Mutating an antibody Fv against the ATP synthase epsilon chain

The surface covered by the antibody ran from a small loop and its neighbouring aromatic strand residues across to a helical region bearing both acidic and basic side chains. It belonged to the ATP synthase epsilon chain of an Acidobacteriota bacterium. All structures and binding effects described here were predicted by a model, and none was observed in an experiment.

Target sequence: MSTTTLHLEVITPQRTVLSAQVSDLQFPSLTKGYYGILPTHTPLMTPLNDGIIFFSIGNQKKMVTVFGGFAEVGPERVTILAQESETQEQIDFNAAELEYEQALKLLKDSPNEDSVRTAQTLLDRARIRMECSGRTHSR

Starting Fv: VH: QVQLVQSGAEVAKPGTSVKLSCKASGYTFTDFNMQWVKQRPGQGLEWIGTIHPGEGYIGYAQKFQGKATLTADKSSKTVYMHLSSLASEDSAVYYCARESEVPGDGLAYWGQGTSVTVSS VL: DIVMTQSHLSMSTSLGDPVSITCKASQDVPPLLAWYQQKPGQSPRRLIYSASFRDIGVPDRFTGSGAGTDFTFTISSVQAEDLAVYYCQQLFSRPYTFGGGTKLEIK

The two are predicted to dock like this:
Amino acid sequence: MSTTTLHLEVITPQRTVLSAQVSDLQFPSLTKGYYGILPTHTPLMTPLNDGIIFFSIGNQKKMVTVFGGFAEVGPERVTILAQESETQEQIDFNAAELEYEQALKLLKDSPNEDSVRTAQTLLDRARIRMECSGRTHSR
Amino acid sequence: QVQLVQSGAEVAKPGTSVKLSCKASGYTFTDFNMQWVKQRPGQGLEWIGTIHPGEGYIGYAQKFQGKATLTADKSSKTVYMHLSSLASEDSAVYYCARESEVPGDGLAYWGQGTSVTVSS
Amino acid sequence: DIVMTQSHLSMSTSLGDPVSITCKASQDVPPLLAWYQQKPGQSPRRLIYSASFRDIGVPDRFTGSGAGTDFTFTISSVQAEDLAVYYCQQLFSRPYTFGGGTKLEIK
């Protein structure tokens, strides 16, 4: 019988965010864009871009954020190390939406390229969290 | 500001090859994937492939395996696409486009396009 | 490969009217979907990313929505400068395929 799941762990310095058996996995690889992992994948170690990790438990499709992340892929296990990570249920949508609006204003008011890059990073972080929460952007 | 400047129009005979260029400025060239897109006259957009100049990763759509070859030159901040064994279906406008900072957000910046005409 | 289908090759509308353009994926995708505008003789321009987020400088009349396999791009009040072809693109799985395009014509 083929292996049909792999063990996904997502860990931050403060806690284990997620530990589950998953049937598929896609993550935002630094260089390959979204990169799909199935059970028995060849070993791989890669930094991740900030974004959303997509996975399935049974027939349910799920998401978790990753910021400042790195993936260690083995044949039956994937470990994601991240500076920040939240599941859909852990995200404070109202806080993320406020952060998004604040970053958008900062971006529009930015006087130079360094300020623009900082504002864009904040905007992307907030937007990623809002999208992962599954709630609709109201404004 | 981010700019992608592509090489000039090409006219080529069937069976020959051409090399198109895309010169980048206004950002760190080695940090972002550059993608390539084909558009035949009066037709839609077709994804060709991607190259990451810093890490060296290159990926192609199956249809373009063996047709297109992507390379990058870090010193000139230029990505190249070589098209081989040209045929009439290769007549198109070819775009380079830089990925967003977040993977999955699409193509934030586009070159002006290079027209390739294959004529007998 | 994920096939992206825009069922209408062209649509005709009047100034000030709303219009919606649809894009259907051949399989469920997360909302990793972008919408592009290509005006005659120009390069494409991204308007919407992540299905529903406007790019900077894009007017409020442009919106995107959808999940799963069905995505919609809406112009709430069509302006003369909106004459273009509109494309969706999925960015979930390589190759990052485009829809066939929908040409918006203004009466």
């Amino acid at each position: 019988m083929s292996t049909t799941t792999l063990h996904l762990e997502v860990i931050t310095p403060q806690r284990t965010v997620l530990s589950a058996q998953v049937s598929d996995l896609q993550f935002p690889s630094l260089t390959k864009g979204y990169y799909g992992i199935l059970p028995t994948h060849t070993p791989l170690m890669t930094p991740l871009n900030d974004g959303i990790i997509f996975f399935s438990i049974g027939n349910q499709k799920k998401m978790v954020t990753v910021f400042g992340g790195f993936a260690e892929v083995g044949p039956e296990r994937v470990t994601i190390l991240a500076q920040e990570s939240e599941t859909q249920e852990q995200i404070d949508f109202n806080a993320a939406e406020l952060e998004y609006e604040q970053a958008l204003k900062l971006l529009k008011d930015s006087p130079n390229e360094d300020s623009v890059r900082t504002a864009q990073t904040l905007l992307d972080r907030a937007r990623i969290r809002m999208e992962c929460s599954g709630r609709t952007h109201s404004r | 500001q981010v700019q992608l400047v592509q090489s000039g129009a090409e006219v080529a005979k069937p069976g020959t090859s051409v090399k198109l260029s895309c010169k980048a400025s206004g950002y760190t060239f080695t940090d972002f994937n550059m993608q390539w897109v084909k558009q035949r006259p009066g037709q839609g957009l077709e994804w060709i492939g991607t190259i990451h100049p810093g890490e060296g990763y290159i990926g192609y759509a199956q249809k373009f395996q063996g047709k297109a070859t992507l390379t990058a030159d870090k010193s000139s901040k230029t990505v190249y696409m070589h098209l081989s064994s040209l045929a009439s279906e290769d007549s198109a406008v070819y775009y380079c486009a830089r990925e967003s900072e977040v993977p999955g957000d699409g193509l934030a910046y586009w070159g002006q396009g290079t027209s390739v005409t294959v004529s007998s | 490969d994920i096939v992206m289908t825009q069922s209408h090759l062209s649509m005709s509308t009047s100034l000030g009217d709303p219009v919606s353009i649809t894009c259907k994926a051949s399989q469920d995708v997360p909302p990793l979907l972008a919408w592009y505008q290509q005006k005659p003789g120009q390069s494409p321009r991204r308007l919407i990313y992540s299905a529903s987020f406007r790019d900077i400088g894009v007017p409020d009349r442009f919106t995107g929505s959808g999940a799963g396999t069905d995505f919609t791009f809406t112009i709430s009040s069509v302006q003369a400068e909106d004459l273009a072809v509109y494309y969706c693109q999925q960015l979930f799985s390589r190759p990052y395929t485009f829809g066939g395009g929908t040409k918006l014509e203004i009466k």

Residues are numbered sequentially along each chain, not by an antibody numbering scheme. Antibody residues are marked VH or VL, and unmarked residues belong to the target. Each candidate was made from the best design so far, the incumbent, and compared with it.

Candidate 1. Lysine was put in place of VH Tyr57 in CDR-H2, and tyrosine in place of VL Arg94 in CDR-L3. The original tyrosine had packed against Thr31 and Lys32, while the arginine lay against Lys32 and hydrogen-bonded to its backbone. Predicted affinity fell sharply. No reliable pose emerged, so the cause was uncertain, although both mutations altered contacts with one target loop and the lysine may have been repelled by Lys32.

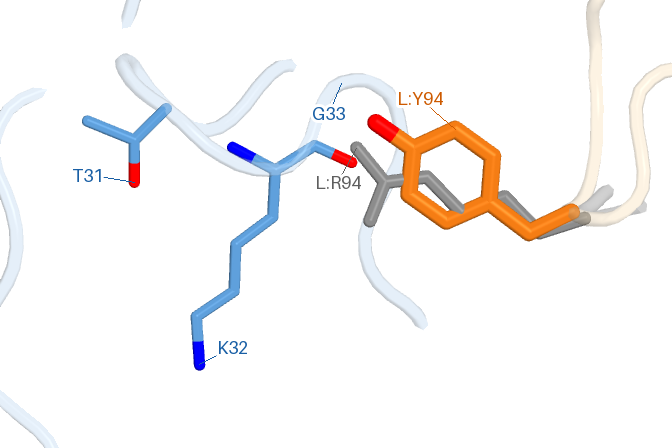
Tyrosine in place of VL Arg94, overlaid on the earlier design's pose near Thr31, Lys32 and Gly33, with the old side chain gray, the new one orange and target residues blue. Here and below, any dashes link polar atoms that lie close in one sampled model; only those that persist from model to model count as bonds in the text.

Candidate 2. Tyrosine replaced VH Glu55, which rested on Thr31, and valine replaced VL Leu32, a CDR-L1 residue lying against Tyr34 and Phe54. This candidate was far less likely to bind, by the model, and could not be placed with confidence. Valine may have been too short to cover the aromatic pair, but its effect could not be separated from the tyrosine's.

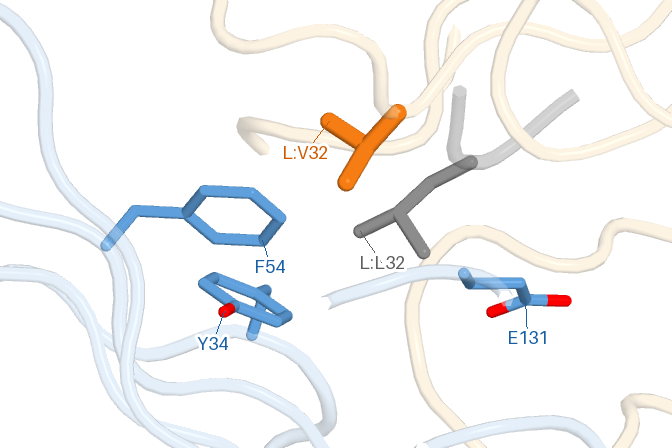
Valine in place of VL Leu32, with target Tyr34, Phe54 and Glu131.

Candidate 3. Glutamine took the place of VL Ser52 in CDR-L2, and leucine that of VL Tyr96 in CDR-L3. The serine had made no consistent contact, and the tyrosine only grazed Lys32, Gly33 and Tyr34. Predicted binding was stronger, and the candidate became the incumbent. The glutamine hydrogen-bonded to Glu131 and the backbone of His137, whereas the leucine made no lasting contact. A longer polar side chain reaching new partners was the likeliest explanation, though neither mutation was tested alone.

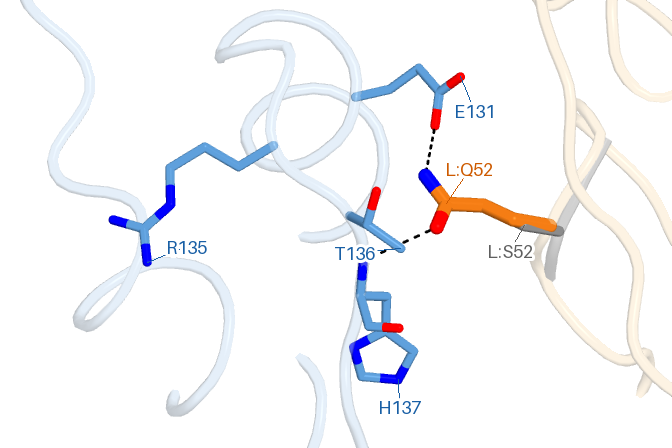
Glutamine in place of VL Ser52, with target Glu131, Arg135, Thr136 and His137.

Candidate 4. The sole mutation was lysine in place of VH Gly104, a CDR-H3 residue that brushed Tyr34. It was predicted to be severely deleterious, and no dependable pose was found. Glycine fits tight spaces and permits unusual backbone angles, so a long, charged side chain may have crowded the interface or reshaped the loop.

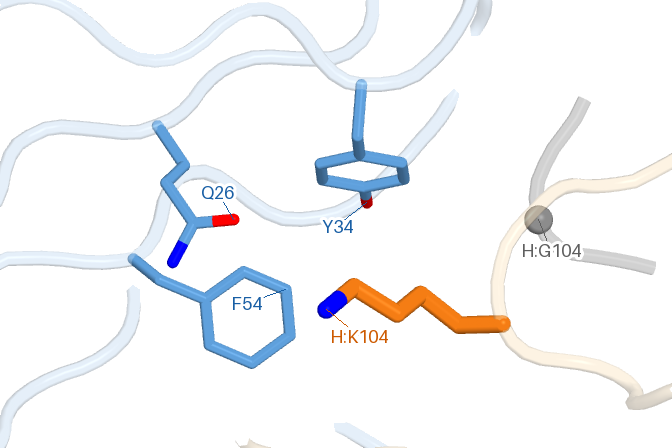
Lysine in place of VH Gly104, with target Gln26, Tyr34 and Phe54.

Candidate 5. Serine was substituted for VH Asn33 in CDR-H1, which hydrogen-bonded to the backbone of Thr31, and aspartate for the framework residue VL Tyr49, which packed against Arg127. The result was expected to be a much weaker binder. The aspartate formed a salt bridge with Arg127, but the serine hardly reached Thr31. VH Tyr57 lost its packing on Thr31, as did VL Ser50 on Arg127, and VH Asp105 now lay near the like-charged Glu131. The ion pair and some new packing elsewhere apparently could not make up for these changes.

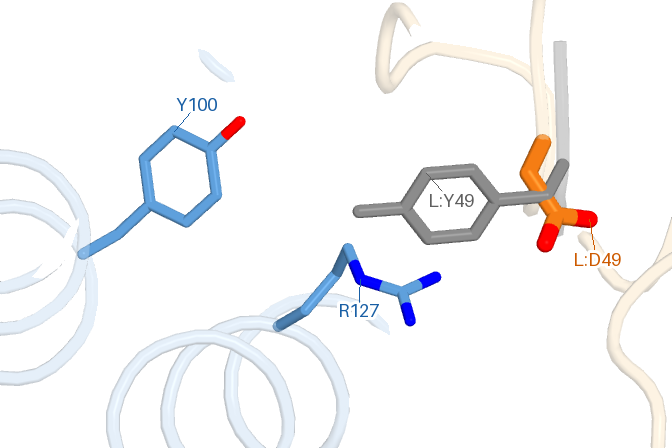
Aspartate in place of VL Tyr49, with target Tyr100 and Arg127.

Candidate 6. Tyrosine was placed at VH Asp105 in CDR-H3, and arginine at VL Tyr49. The aspartate had formed a salt bridge with Arg127 while lying close to Asp124, and VL Tyr49 had packed on the same arginine. Predicted affinity dropped steeply, and the pose was uncertain. Plausibly, Arg127 had lost both an acidic partner and an aromatic neighbour and now faced another positive charge.

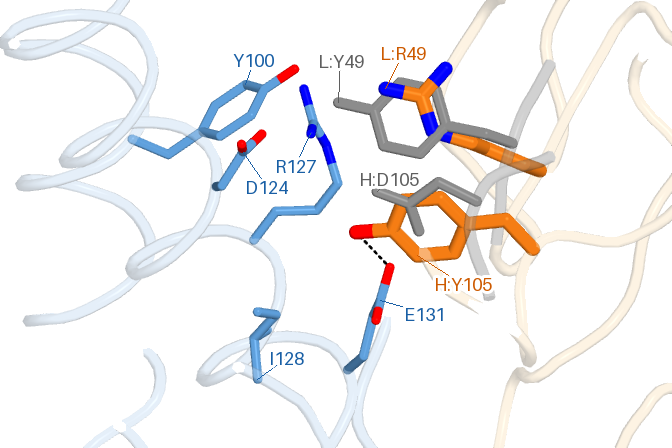
Tyrosine in place of VH Asp105 and arginine in place of VL Tyr49, with target Tyr100, Asp124, Arg127, Ile128 and Glu131.

Candidate 7. Serines replaced both VH Asp105, the salt-bridge partner of Arg127, and VL Ile56, which lay against Leu107. Predicted binding was much weaker. Neither serine held a steady contact and the antibody shifted, losing packing on Thr31, Arg127 and Ile128. Any relief of repulsion from Asp124 seemed to be outweighed by the loss of an ion pair and a hydrophobic contact.

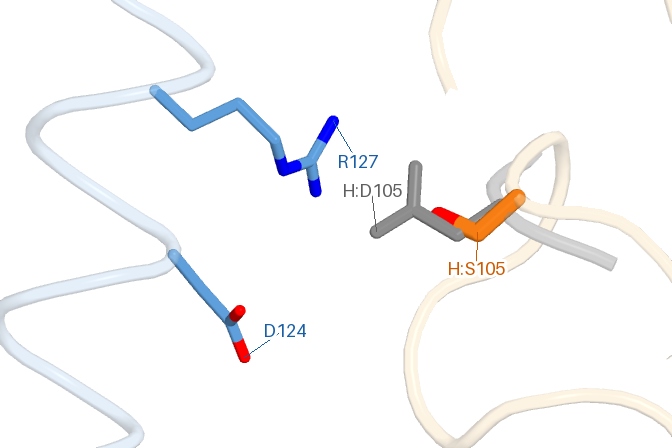
Serine in place of VH Asp105, with target Asp124 and Arg127.

Candidate 8. Arginine was introduced in place of VH Glu101, a CDR-H3 residue that lightly touched Asn49, Gln120 and Asp124. The mutation was predicted to be beneficial and was carried forward. The arginine formed no salt bridge and in fact lay near the like-charged Arg117. VH Pro103 gained packing on Tyr34, while VL Ser50 lost its packing on Arg127. These contacts did not fully explain the gain, which may have come from removing a negative charge near Asp124.

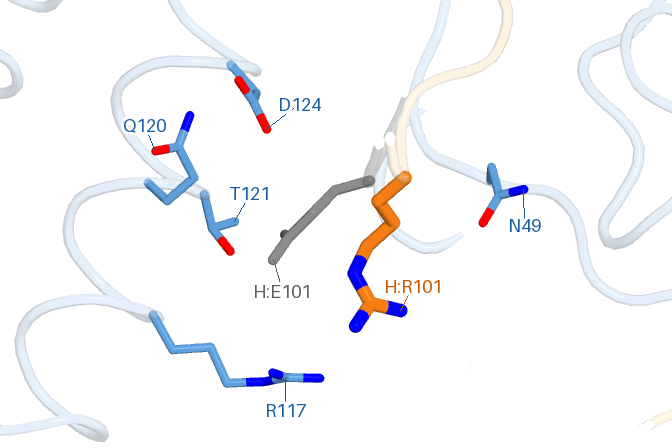
Arginine in place of VH Glu101, with target Asn49, Arg117, Gln120, Thr121 and Asp124.

Candidate 9. Tryptophan replaced VH Val102, which packed against Asp124 and Ile128. By the model, the antibody became far less likely to bind. The indole touched Asn49, Asp50 and Asp124 and hydrogen-bonded to Asp124, but did not pack on Ile128. The site appeared to suit a compact hydrophobic group better than a large one reaching toward polar residues.

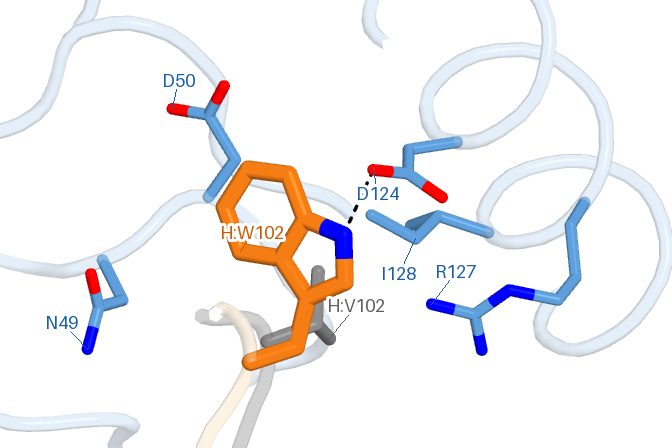
Tryptophan in place of VH Val102, with target Asn49, Asp50, Asp124, Arg127 and Ile128.

Candidate 10. Alanine took the place of VL Pro31, which lay against Glu131, and isoleucine that of VL Phe92, which in the incumbent packed on Gln26. Predicted affinity rose, and both mutations entered the incumbent. The alanine preserved the contact with Glu131, while the isoleucine touched Tyr34 and Phe54 as well as Gln26. A branched aliphatic side chain may have fitted the aromatic patch better than a ring did, although the alanine could also have contributed by relaxing CDR-L1.

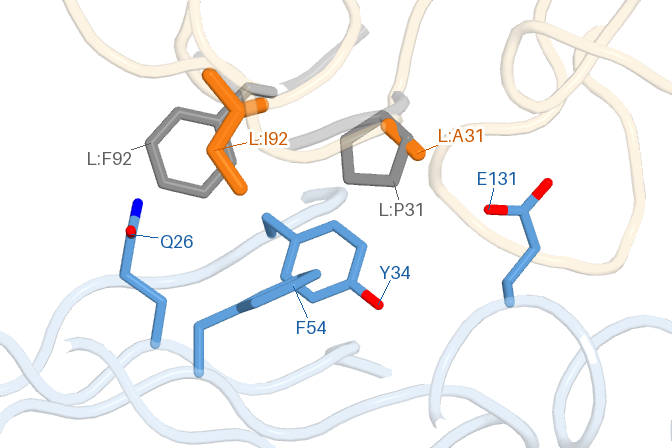
Isoleucine in place of VL Phe92 and alanine in place of VL Pro31, with target Gln26, Tyr34, Phe54 and Glu131.

Candidate 11. Phenylalanine was substituted for both VL Leu32, on Tyr34 and Phe54, and VL Arg94, on Lys32. The candidate was expected to be a weaker binder. Each ring kept its predecessor's partners, but VL Ile92 lost its packing on Phe54. The extra bulk at VL position 32 may have displaced this neighbour.

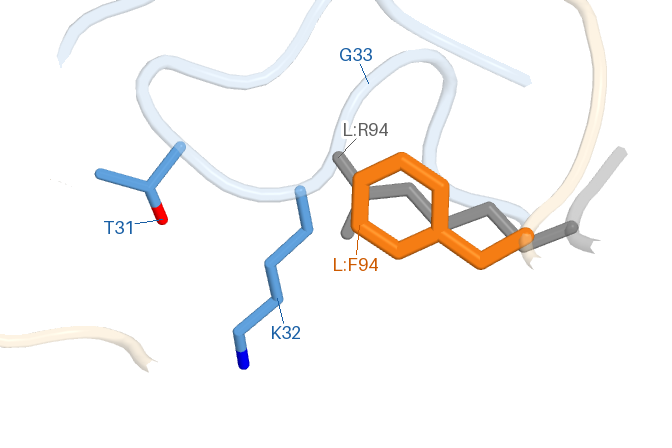
Phenylalanine in place of VL Arg94, with target Thr31, Lys32 and Gly33.

Candidate 12. Arginine replaced VH Tyr57, which at this stage packed against Lys32. Predicted binding weakened. The arginine packed on Thr31 and hydrogen-bonded to it, but put a positive charge beside Lys32. VH Asn33 lost its bond to the Thr31 backbone, and VH Pro103 its packing on Gly33. Together with the lysine in candidate 1, this suggested that a basic residue was poorly suited here.

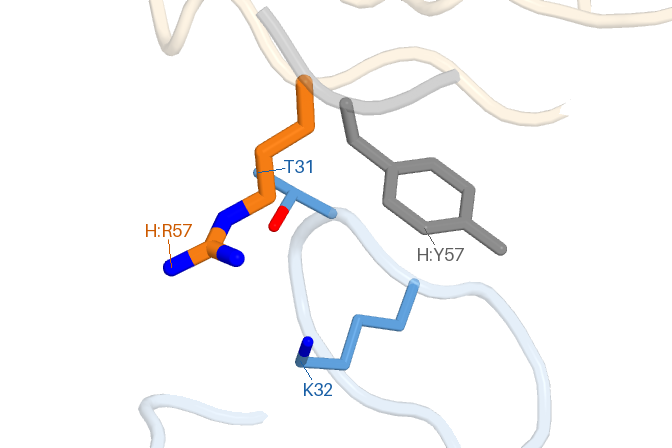
Arginine in place of VH Tyr57, with target Thr31 and Lys32.

Candidate 13. Glutamate was put in place of VH Asp105 and arginine in place of VL Ser50, which had engaged Arg127 through a salt bridge and a hydrogen bond, respectively. The pair was predicted to be deleterious. The glutamate kept the salt bridge and remained near Asp124, the new arginine paired with Glu131, and VL Tyr49 gained a hydrogen bond to Arg127. Apart from the serine's lost bond, the contacts gave little reason for the decline, though longer side chains may have crowded the site.

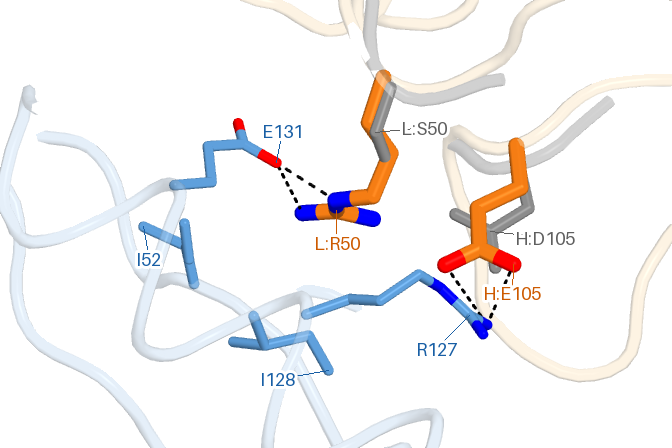
Arginine in place of VL Ser50 and glutamate in place of VH Asp105, with target Ile52, Arg127, Ile128 and Glu131.

Candidate 14. Serines replaced VL Asp28, which skimmed Lys61, and VL Arg54, which hydrogen-bonded to the backbone of Arg139. The change was predicted to be roughly neutral, and the incumbent was retained. VL Ser28 had no regular partner, and VL Ser54 only brushed Tyr100. The lost contacts, at the edges of the interface, probably contributed little.

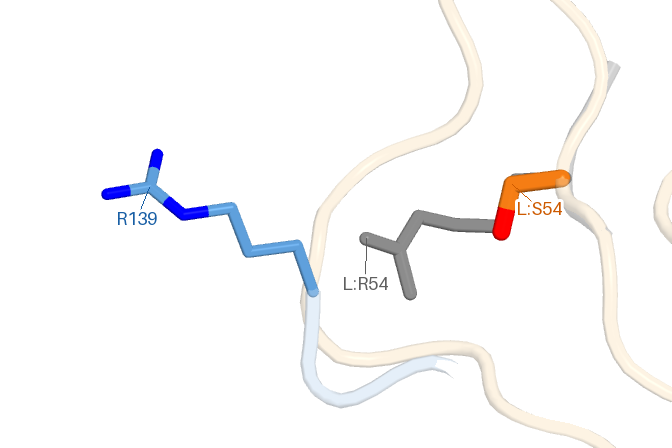
Serine in place of VL Arg54, with target Arg139.

Candidate 15. Glycine took the place of VH Glu55, which packed on Thr31, and phenylalanine that of VL Leu32, which packed on Tyr34 and Phe54. Predicted affinity fell. The glycine scarcely touched Thr31, the phenylalanine kept both aromatic partners, and VL Arg54 lost its bond to Arg139. Given candidate 14, that bond was an unlikely cause. Reduced cover of Thr31 or a poorer fit of the ring seemed more plausible.

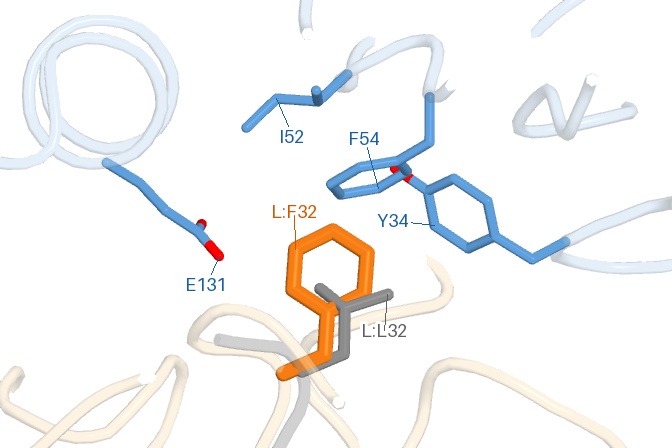
Phenylalanine in place of VL Leu32, with target Tyr34, Ile52, Phe54 and Glu131.

Candidate 16. Asparagine replaced VH Arg101, which grazed Asn49, and arginine replaced VH Val102, which packed on Asp124 and Ile128. This candidate was less likely to bind, by the model. The asparagine made only light contacts with Asn49, Gln120 and Asp124. The new arginine packed on Asp50 and Asp124 and formed a salt bridge with Asp50 but, like the earlier tryptophan, did not pack on Ile128. That shared loss was a likely cause, although the mutation at VH position 101 may also have mattered.

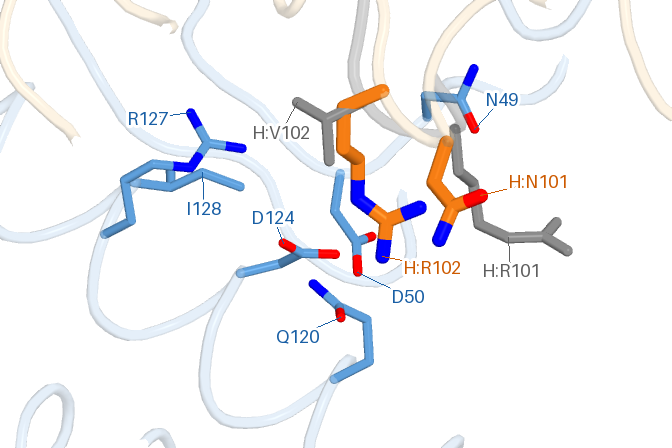
Arginine in place of VH Val102 and asparagine in place of VH Arg101, with target Asn49, Asp50, Gln120, Asp124, Arg127 and Ile128.

The best design was candidate 10, which carried VH Arg101 together with VL Ala31, Gln52, Ile92 and Leu96. Its predicted binding was much stronger than that of the starting Fv, and its interface was modelled with confidence.

Final Fv: VH: QVQLVQSGAEVAKPGTSVKLSCKASGYTFTDFNMQWVKQRPGQGLEWIGTIHPGEGYIGYAQKFQGKATLTADKSSKTVYMHLSSLASEDSAVYYCARESRVPGDGLAYWGQGTSVTVSS VL: DIVMTQSHLSMSTSLGDPVSITCKASQDVPALLAWYQQKPGQSPRRLIYSAQFRDIGVPDRFTGSGAGTDFTFTISSVQAEDLAVYYCQQLISRPLTFGGGTKLEIK

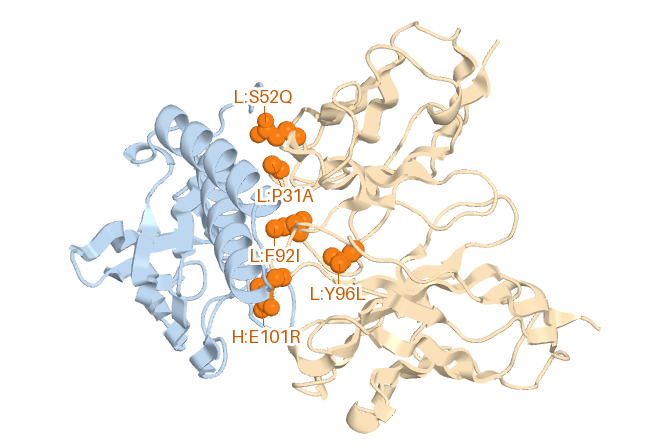
The final complex, with the target pale blue, the antibody pale orange and the side chains that differ from the start shown as orange spheres.

On the helical face, the predictions favored surrounding Arg127 with a short acid at VH 105, aromatic rings at VL 49 and 53, and a small hydrogen-bonding residue at VL 50. Compact hydrophobic side chains suited VH 102, against Ile128, and VL 56, against Leu107. Glutamine at VL 52 reached Glu131 and His137, and arginine was preferred to glutamate at VH 101.

On the strands, the predictions favored medium-sized aliphatic residues at VL 32 and 92 against Tyr34 and Phe54, with VH Pro103 and Gly104 kept alongside. At the Thr31 and Lys32 loop, they favored retaining VH Asn33, Glu55 and Tyr57 and VL Arg94. Many of these preferences rested on paired mutations, and VL Phe53 and VH Pro103 were never varied.

The changes to avoid, according to the model, were a basic residue at VH 57, added bulk at VH 102 or 104, and new salt bridges or hydrogen bonds gained at the expense of existing packing.